Substitutions in a minibinder against a spore germination immunoglobulin-like domain protein

The target was a bacterial spore germination immunoglobulin-like domain-containing protein from Nocardioides marmoriginsengisoli, or possibly one domain of it. Its site comprised strands and adjoining loops, with exposed backbone, hydrophobic side chains and several basic residues.

Target sequence: MLTASIMVAGLAGGAVAAPAEARTGYVVTVKTSARTATPGATIKVTGSVRPGAAGRSVSLQAYVRGAWKTIRTQKLSARSRFGFTPTVAGSGTLKLRVLKPRGRTHARGVSRVVTITLVKPAPQ

Starting minibinder, 67 residues: DMIILQLDENEYIILGPKNKDGNYVAFFFTRKNGKIYLRIEDENGKPIKKPKEVSEEEFKKIIEEAQ

Backbone model:
Amino acid sequence: MLTASIMVAGLAGGAVAAPAEARTGYVVTVKTSARTATPGATIKVTGSVRPGAAGRSVSLQAYVRGAWKTIRTQKLSARSRFGFTPTVAGSGTLKLRVLKPRGRTHARGVSRVVTITLVKPAPQ
Amino acid sequence: DMIILQLDENEYIILGPKNKDGNYVAFFFTRKNGKIYLRIEDENGKPIKKPKEVSEEEFKKIIEEAQ
């Protein structure tokens, strides 16, 4: 019994197979030193990448109006760890994540989102 | 609300300023060779203009107003 059906309504022409989903992604683990801060604080954003990717780069990203922007890049240590220490000021909610780009053996990985609330001191 | 990120003594980012059209942008300040350069990206991360030099006083004023 032949059951070939190729066309789905609304499918754009030129569709190609998406082989990237066959790869396991890097696992990026993150910890932060604080979830709230006052202006001038230094926030530690530390963690690791599995499998080990020593010497490869990771990026600290901030969420800006619907898009993640890379704000700093760092090479992973011999133990495949990272440590970002931005100093923050102002007020509002800062969302951060760490990205490990795709490598030879693994797809890209992103950490969970870390949310930092910046609270100005009350006026005197 | 504006958020200031100081990445090191020479690199500052301000998130949240608006341009004249009301769209949010990001300011990137870089200190190099005793000078301060400002680069502005639109909300999609595209540069709006080439980097321009700003004075120390203008830089300090912008940082103070963002806090």

All structures and binding outcomes described here were predicted computationally, and none was measured in an assay.

In the starting model, binder residues M2, I4 and Q6, in and just before strand 1, formed backbone hydrogen bonds with target S91, A89 and T87, respectively. Each design was made from, and compared with, the best one so far, termed the baseline. Target residues are labelled as such throughout, and all others belong to the binder.

Carrying I3K, the binder formed a weaker predicted interaction than the baseline. I3, in strand 1, had rested against target L94 and L118, whereas the lysine design could not be placed reliably. A charged group probably suited these two leucines poorly.

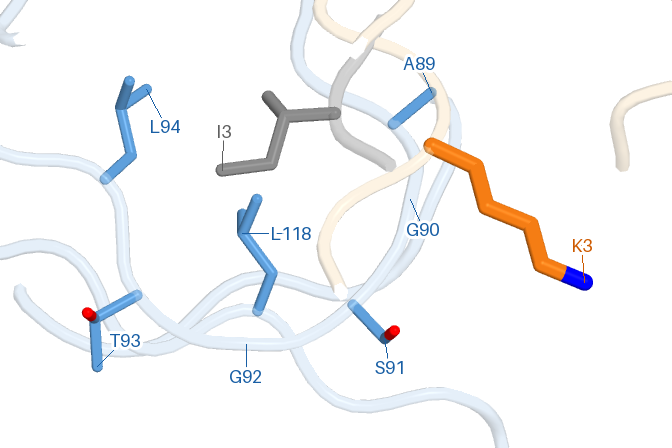
I3K near target L94 and L118, with the old side chain in gray, the new one in orange and target residues in blue. Dashes in these pictures mark polar contacts in a single prediction; a bond that most other predictions lack is treated as absent in the text.

With I4L, L7K and G45W, the modelled association deteriorated. In strand 1, I4 had contacted target A89 and L7 had contacted target I71 and R72, while loop residue G45 only grazed target K69. No dependable arrangement emerged. Repulsion between K7 and target R72 was plausible, but could not be separated from the other changes.

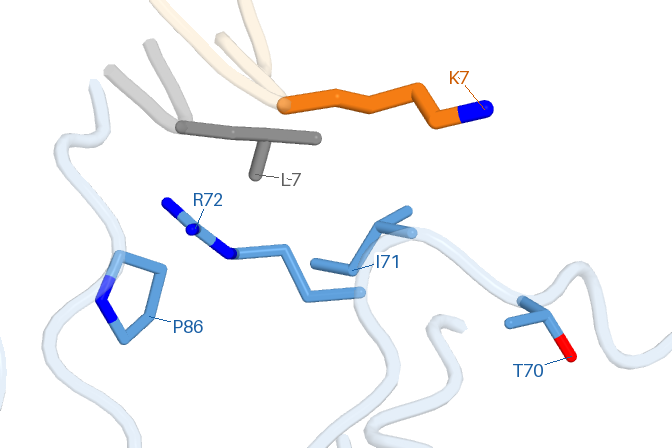
L7K beside target I71 and R72.

The binder bearing D8Q was predicted to engage the target about as tightly as the baseline. On strand 1, a salt bridge to target R72 gave way to simple packing, while L5 gained contact with target V88 and A26 with target K69. The salt bridge was apparently dispensable or compensated for. D8 was retained.

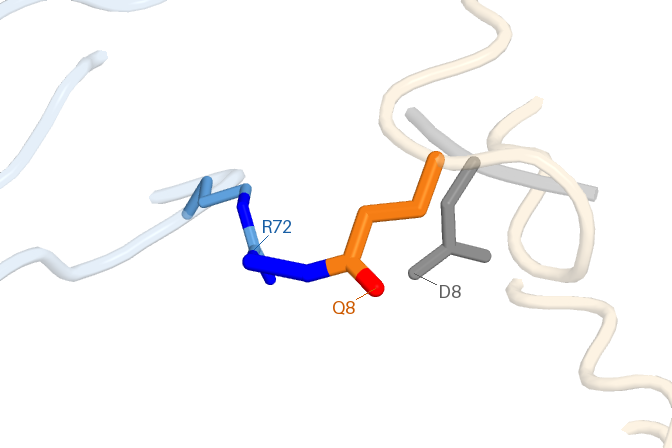
D8Q beside target R72.

With L5A, predicted binding suffered. L5, in strand 1, had made only light contact with target I71, P86, T87, V88 and L94, yet shortening it left the binder's position uncertain. The leucine may have filled hydrophobic space or supported the strand.

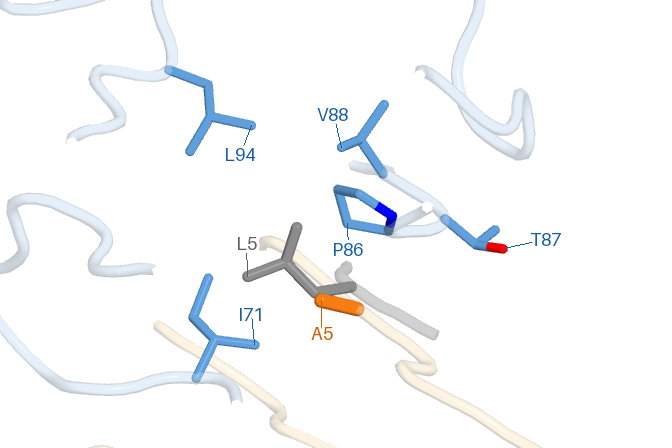
L5A among target I71, V88 and L94.

In this model, M2T, L7E and Y24L appeared to leave the binder worse at binding. Previously, M2 had paired with the backbone of target S91, L7 had met target I71 and R72, and loop residue Y24 had lain against target R65. The new complex was too uncertain to show which change mattered.

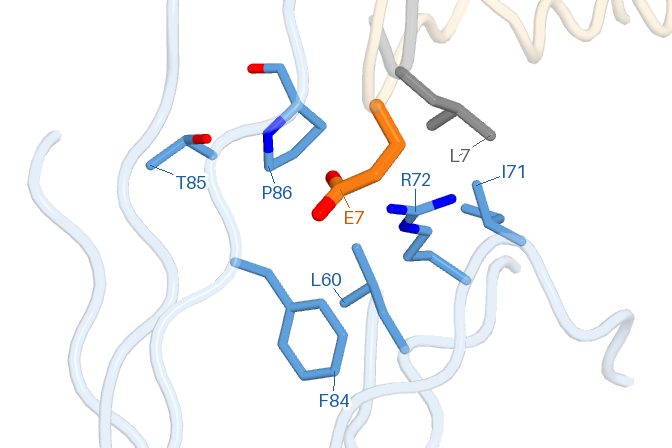
L7E near target L60, I71 and R72.

Carrying L15R, the binder made a weaker computed interaction than the baseline. L15, in strand 2, had sat against target V64, and the arginine design had no well-defined placement. This nonpolar contact probably could not accommodate a long, charged side chain.

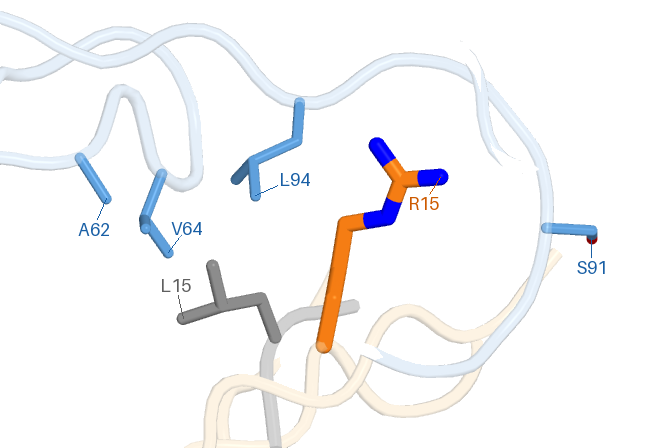
L15R near target A62, V64 and L94.

With L5A, L7Q and I13V, the predicted association worsened. All three original side chains had bordered target I71, with I13 reaching it from strand 2. No reliable complex was obtained. Each substitution reduced hydrophobic surface, although L5A had already been unfavorable alone and might have sufficed.

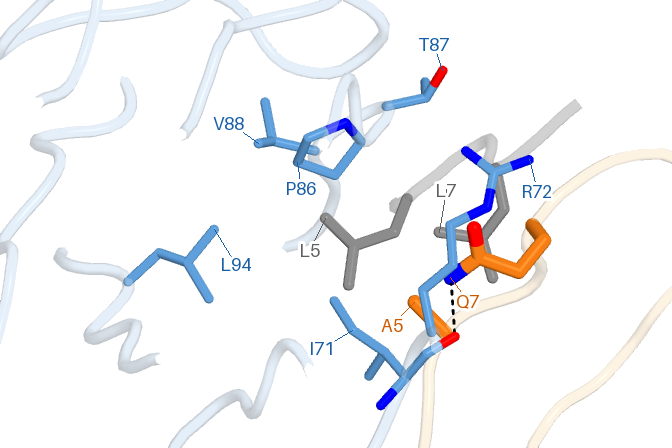
L7Q and L5A near target I71, R72 and V88.

The binder bearing E11F, P17A and F28Y was predicted to engage the target more tightly, and became the baseline. In strand 2, E11 had lacked a persistent contact, while F11 brushed target I71 and R72. Loop position 17 had no stable contact in either form, and in strand 3, Y28 touched target K69 more lightly than F28 had. These contacts did not explain the gain, and no single substitution could be credited.

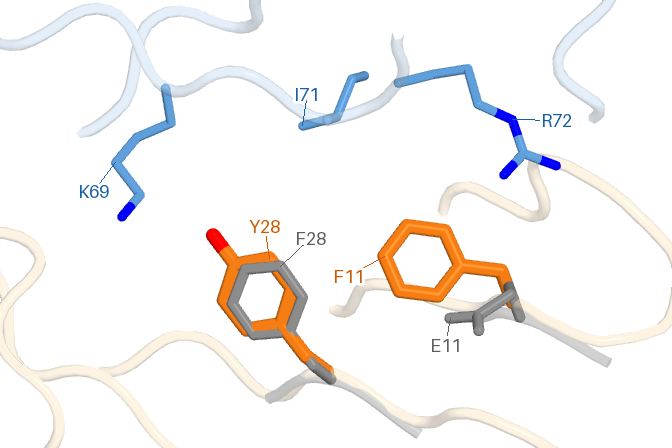
E11F and F28Y with target K69, I71 and R72.

With A26I, predicted binding improved greatly, and the substitution was carried forward. A26, in strand 3, had made no lasting contact, whereas isoleucine reached target V64. The larger, branched side chain probably extended the hydrophobic patch that L15 formed with the same valine.

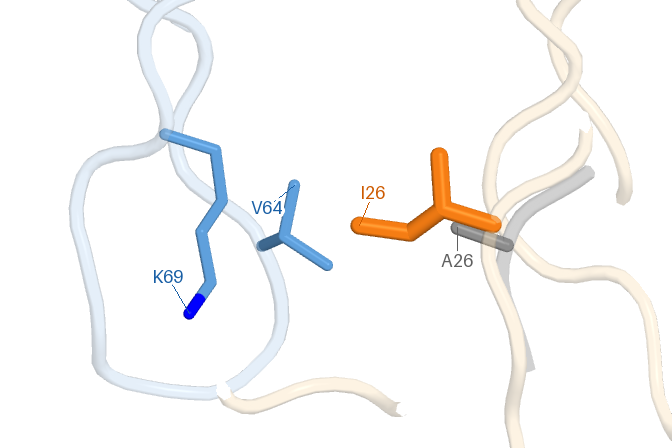
A26I beside target V64 and K69.

In this model, L5W, N44D and Q67W left the binder far worse at binding than the new baseline. There, L5 lay against target L94, the terminal Q67 contacted target A89 and made a backbone hydrogen bond to target K120, and loop residue N44 had no regular partner. The altered binder could not be positioned with confidence. Tryptophan may have been too bulky at position 5, but its effect was not isolated.

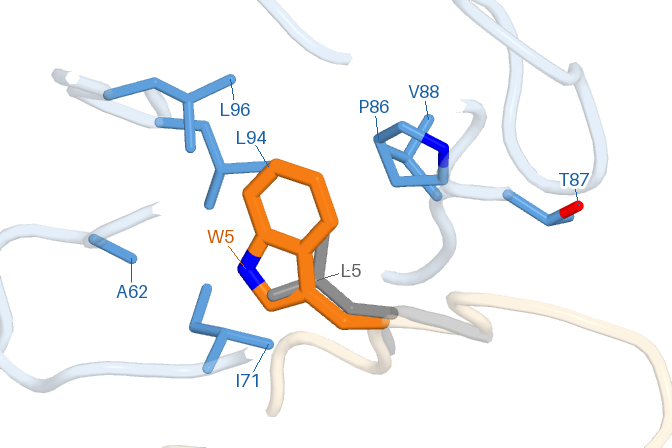
L5W among target I71, V88, L94 and L96.

Carrying I3V, Q6N and Q67M, the binder formed a far weaker predicted interaction. V3 kept the contacts of I3 with target L94 and L118 but lost those with target G92 and T93. N6 preserved the backbone bond to target T87. M67 lost the bond to target K120 and only skimmed target A89 and G90. Thinner contact at positions 3 and 67 was a possible cause.

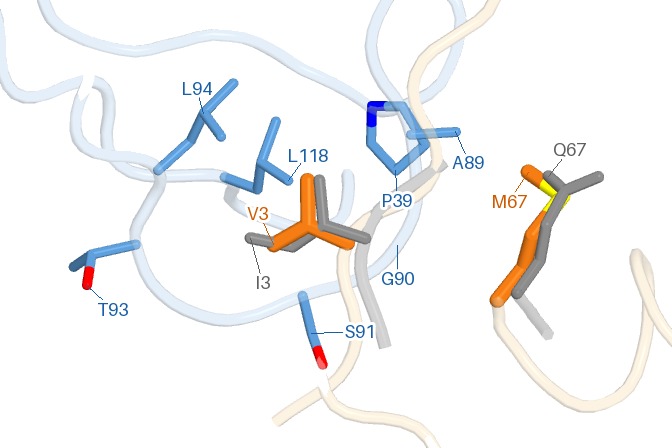
I3V and Q67M near target A89, G90, L94 and L118.

With L5Q, the modelled association deteriorated sharply. Leucine had contacted target L94, and glutamine yielded no trustworthy binding geometry. Together with L5A, this suggested that the position needed both sufficient size and nonpolar character.

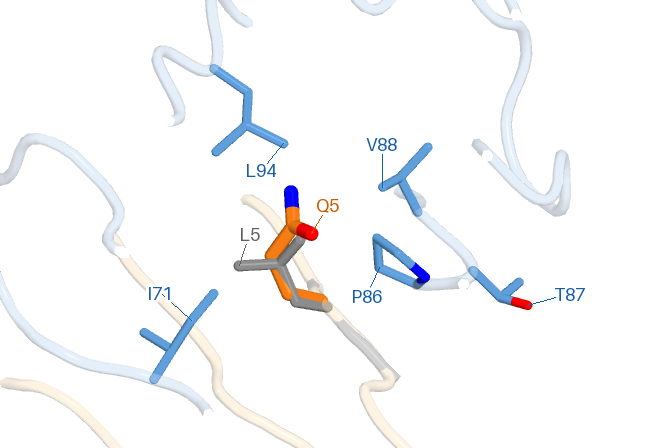
L5Q, overlaid on the baseline pose, near target I71, V88 and L94.

The binder bearing N44K was predicted to engage the target about as tightly as the baseline, and N44 was kept. Neither side chain at this loop position made a sustained target contact, which probably explained why the added charge mattered little.

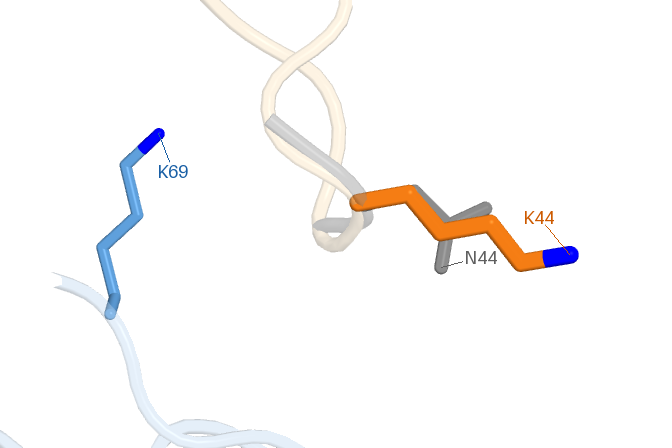
N44K with target K69.

With D1N, M2W and Y24D, predicted binding suffered severely. N1 still touched target S91 but lost the hydrogen bond to it and the contact with target G92, while W2 kept the backbone pairing. D24 added a salt bridge to target R65, and I26 gained contact with target K69, but binder K18 came close to the like charge of target R65. That repulsion, the N-terminal losses or removal of the tyrosine ring may have outweighed the new contacts.

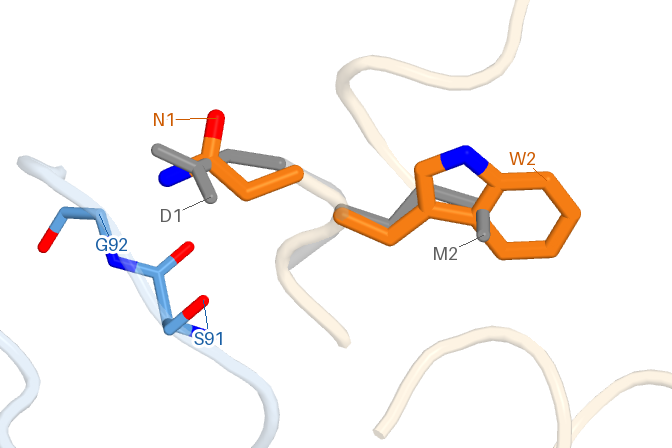
M2W and D1N beside target S91 and G92.

In this model, M2F, F11K and I26F appeared to make binding far worse. F2 preserved the backbone bond to target S91, K11 placed a positive charge near target R72, and F26 reached target K69 as well as V64. Binder L5, L7 and Y28 gained contacts, while I3 lost target G92 and T93. Repulsion or a shift caused by the bulkier F26 could have contributed, but neither was tested alone.

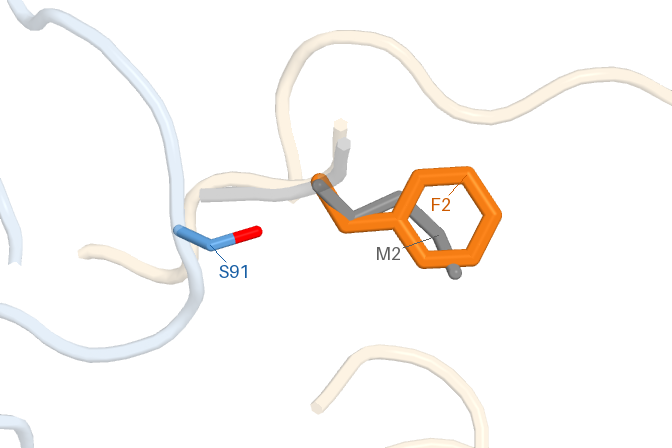
M2F beside target S91.

Carrying I3V, L5Y and E43M, the binder formed a far weaker computed interaction than the baseline. I3 and L5 had shared target L94, and loop residue E43 had formed a salt bridge with target R65, which methionine could not supply. The complex was poorly defined, so crowding by Y5 remained only one possible explanation.

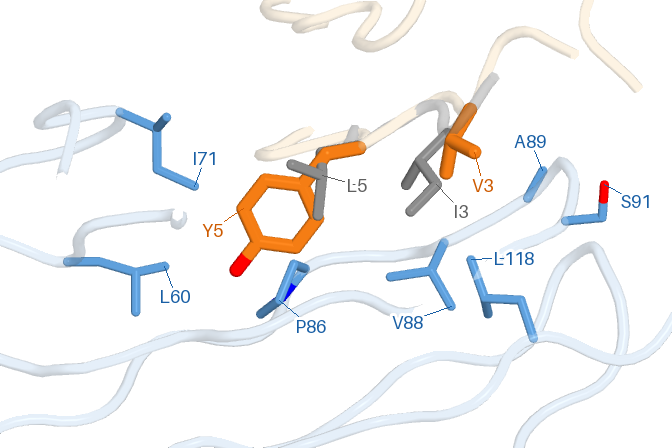
L5Y and I3V, overlaid on the baseline pose, near target I71, V88 and L118.

The best design overall carried E11F, P17A, A26I and F28Y. It was predicted to bind far better than the starting design, and its interface was modelled with confidence.

Final sequence: DMIILQLDENFYIILGAKNKDGNYVIFYFTRKNGKIYLRIEDENGKPIKKPKEVSEEEFKKIIEEAQ

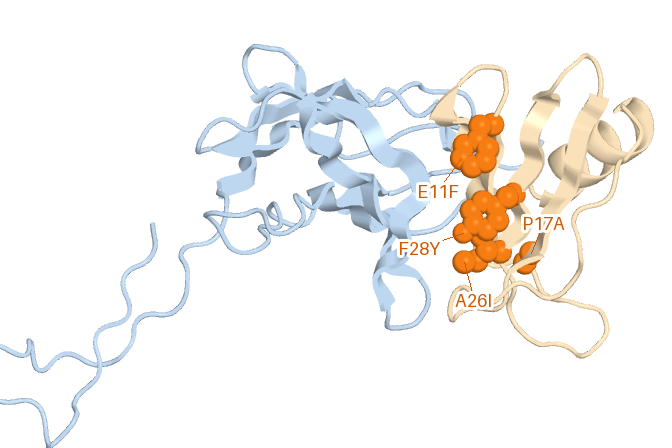
The whole final complex, with the target in pale blue, the binder in pale orange and side chains that differ from the start as orange spheres.

The predictions favored a binder that paired its backbone at positions 2, 4 and 6 with target S91, A89 and T87, supported by medium-sized aliphatic side chains. These were I3 against target L94 and L118, L5 against target L94, and L15 and I26 against target V64, each backed by a single-substitution result. L7 and I13 extended the packing to target R72 and I71. D1, Y24, E43 and Q67 supplied loop contacts, although their individual value was unresolved, and F11, A17 and Y28 were favored only as a set.

The predictions disfavored positive charge at positions 3 and 15, and a small or polar residue at position 5. Designs with a large aromatic at position 5, or lysine near target R72, also fared worse, though always alongside other substitutions. Glutamine at position 8 and lysine at position 44 were tolerated. Overall, well-fitted hydrophobic packing beside the paired strand had clearer support than salt bridges.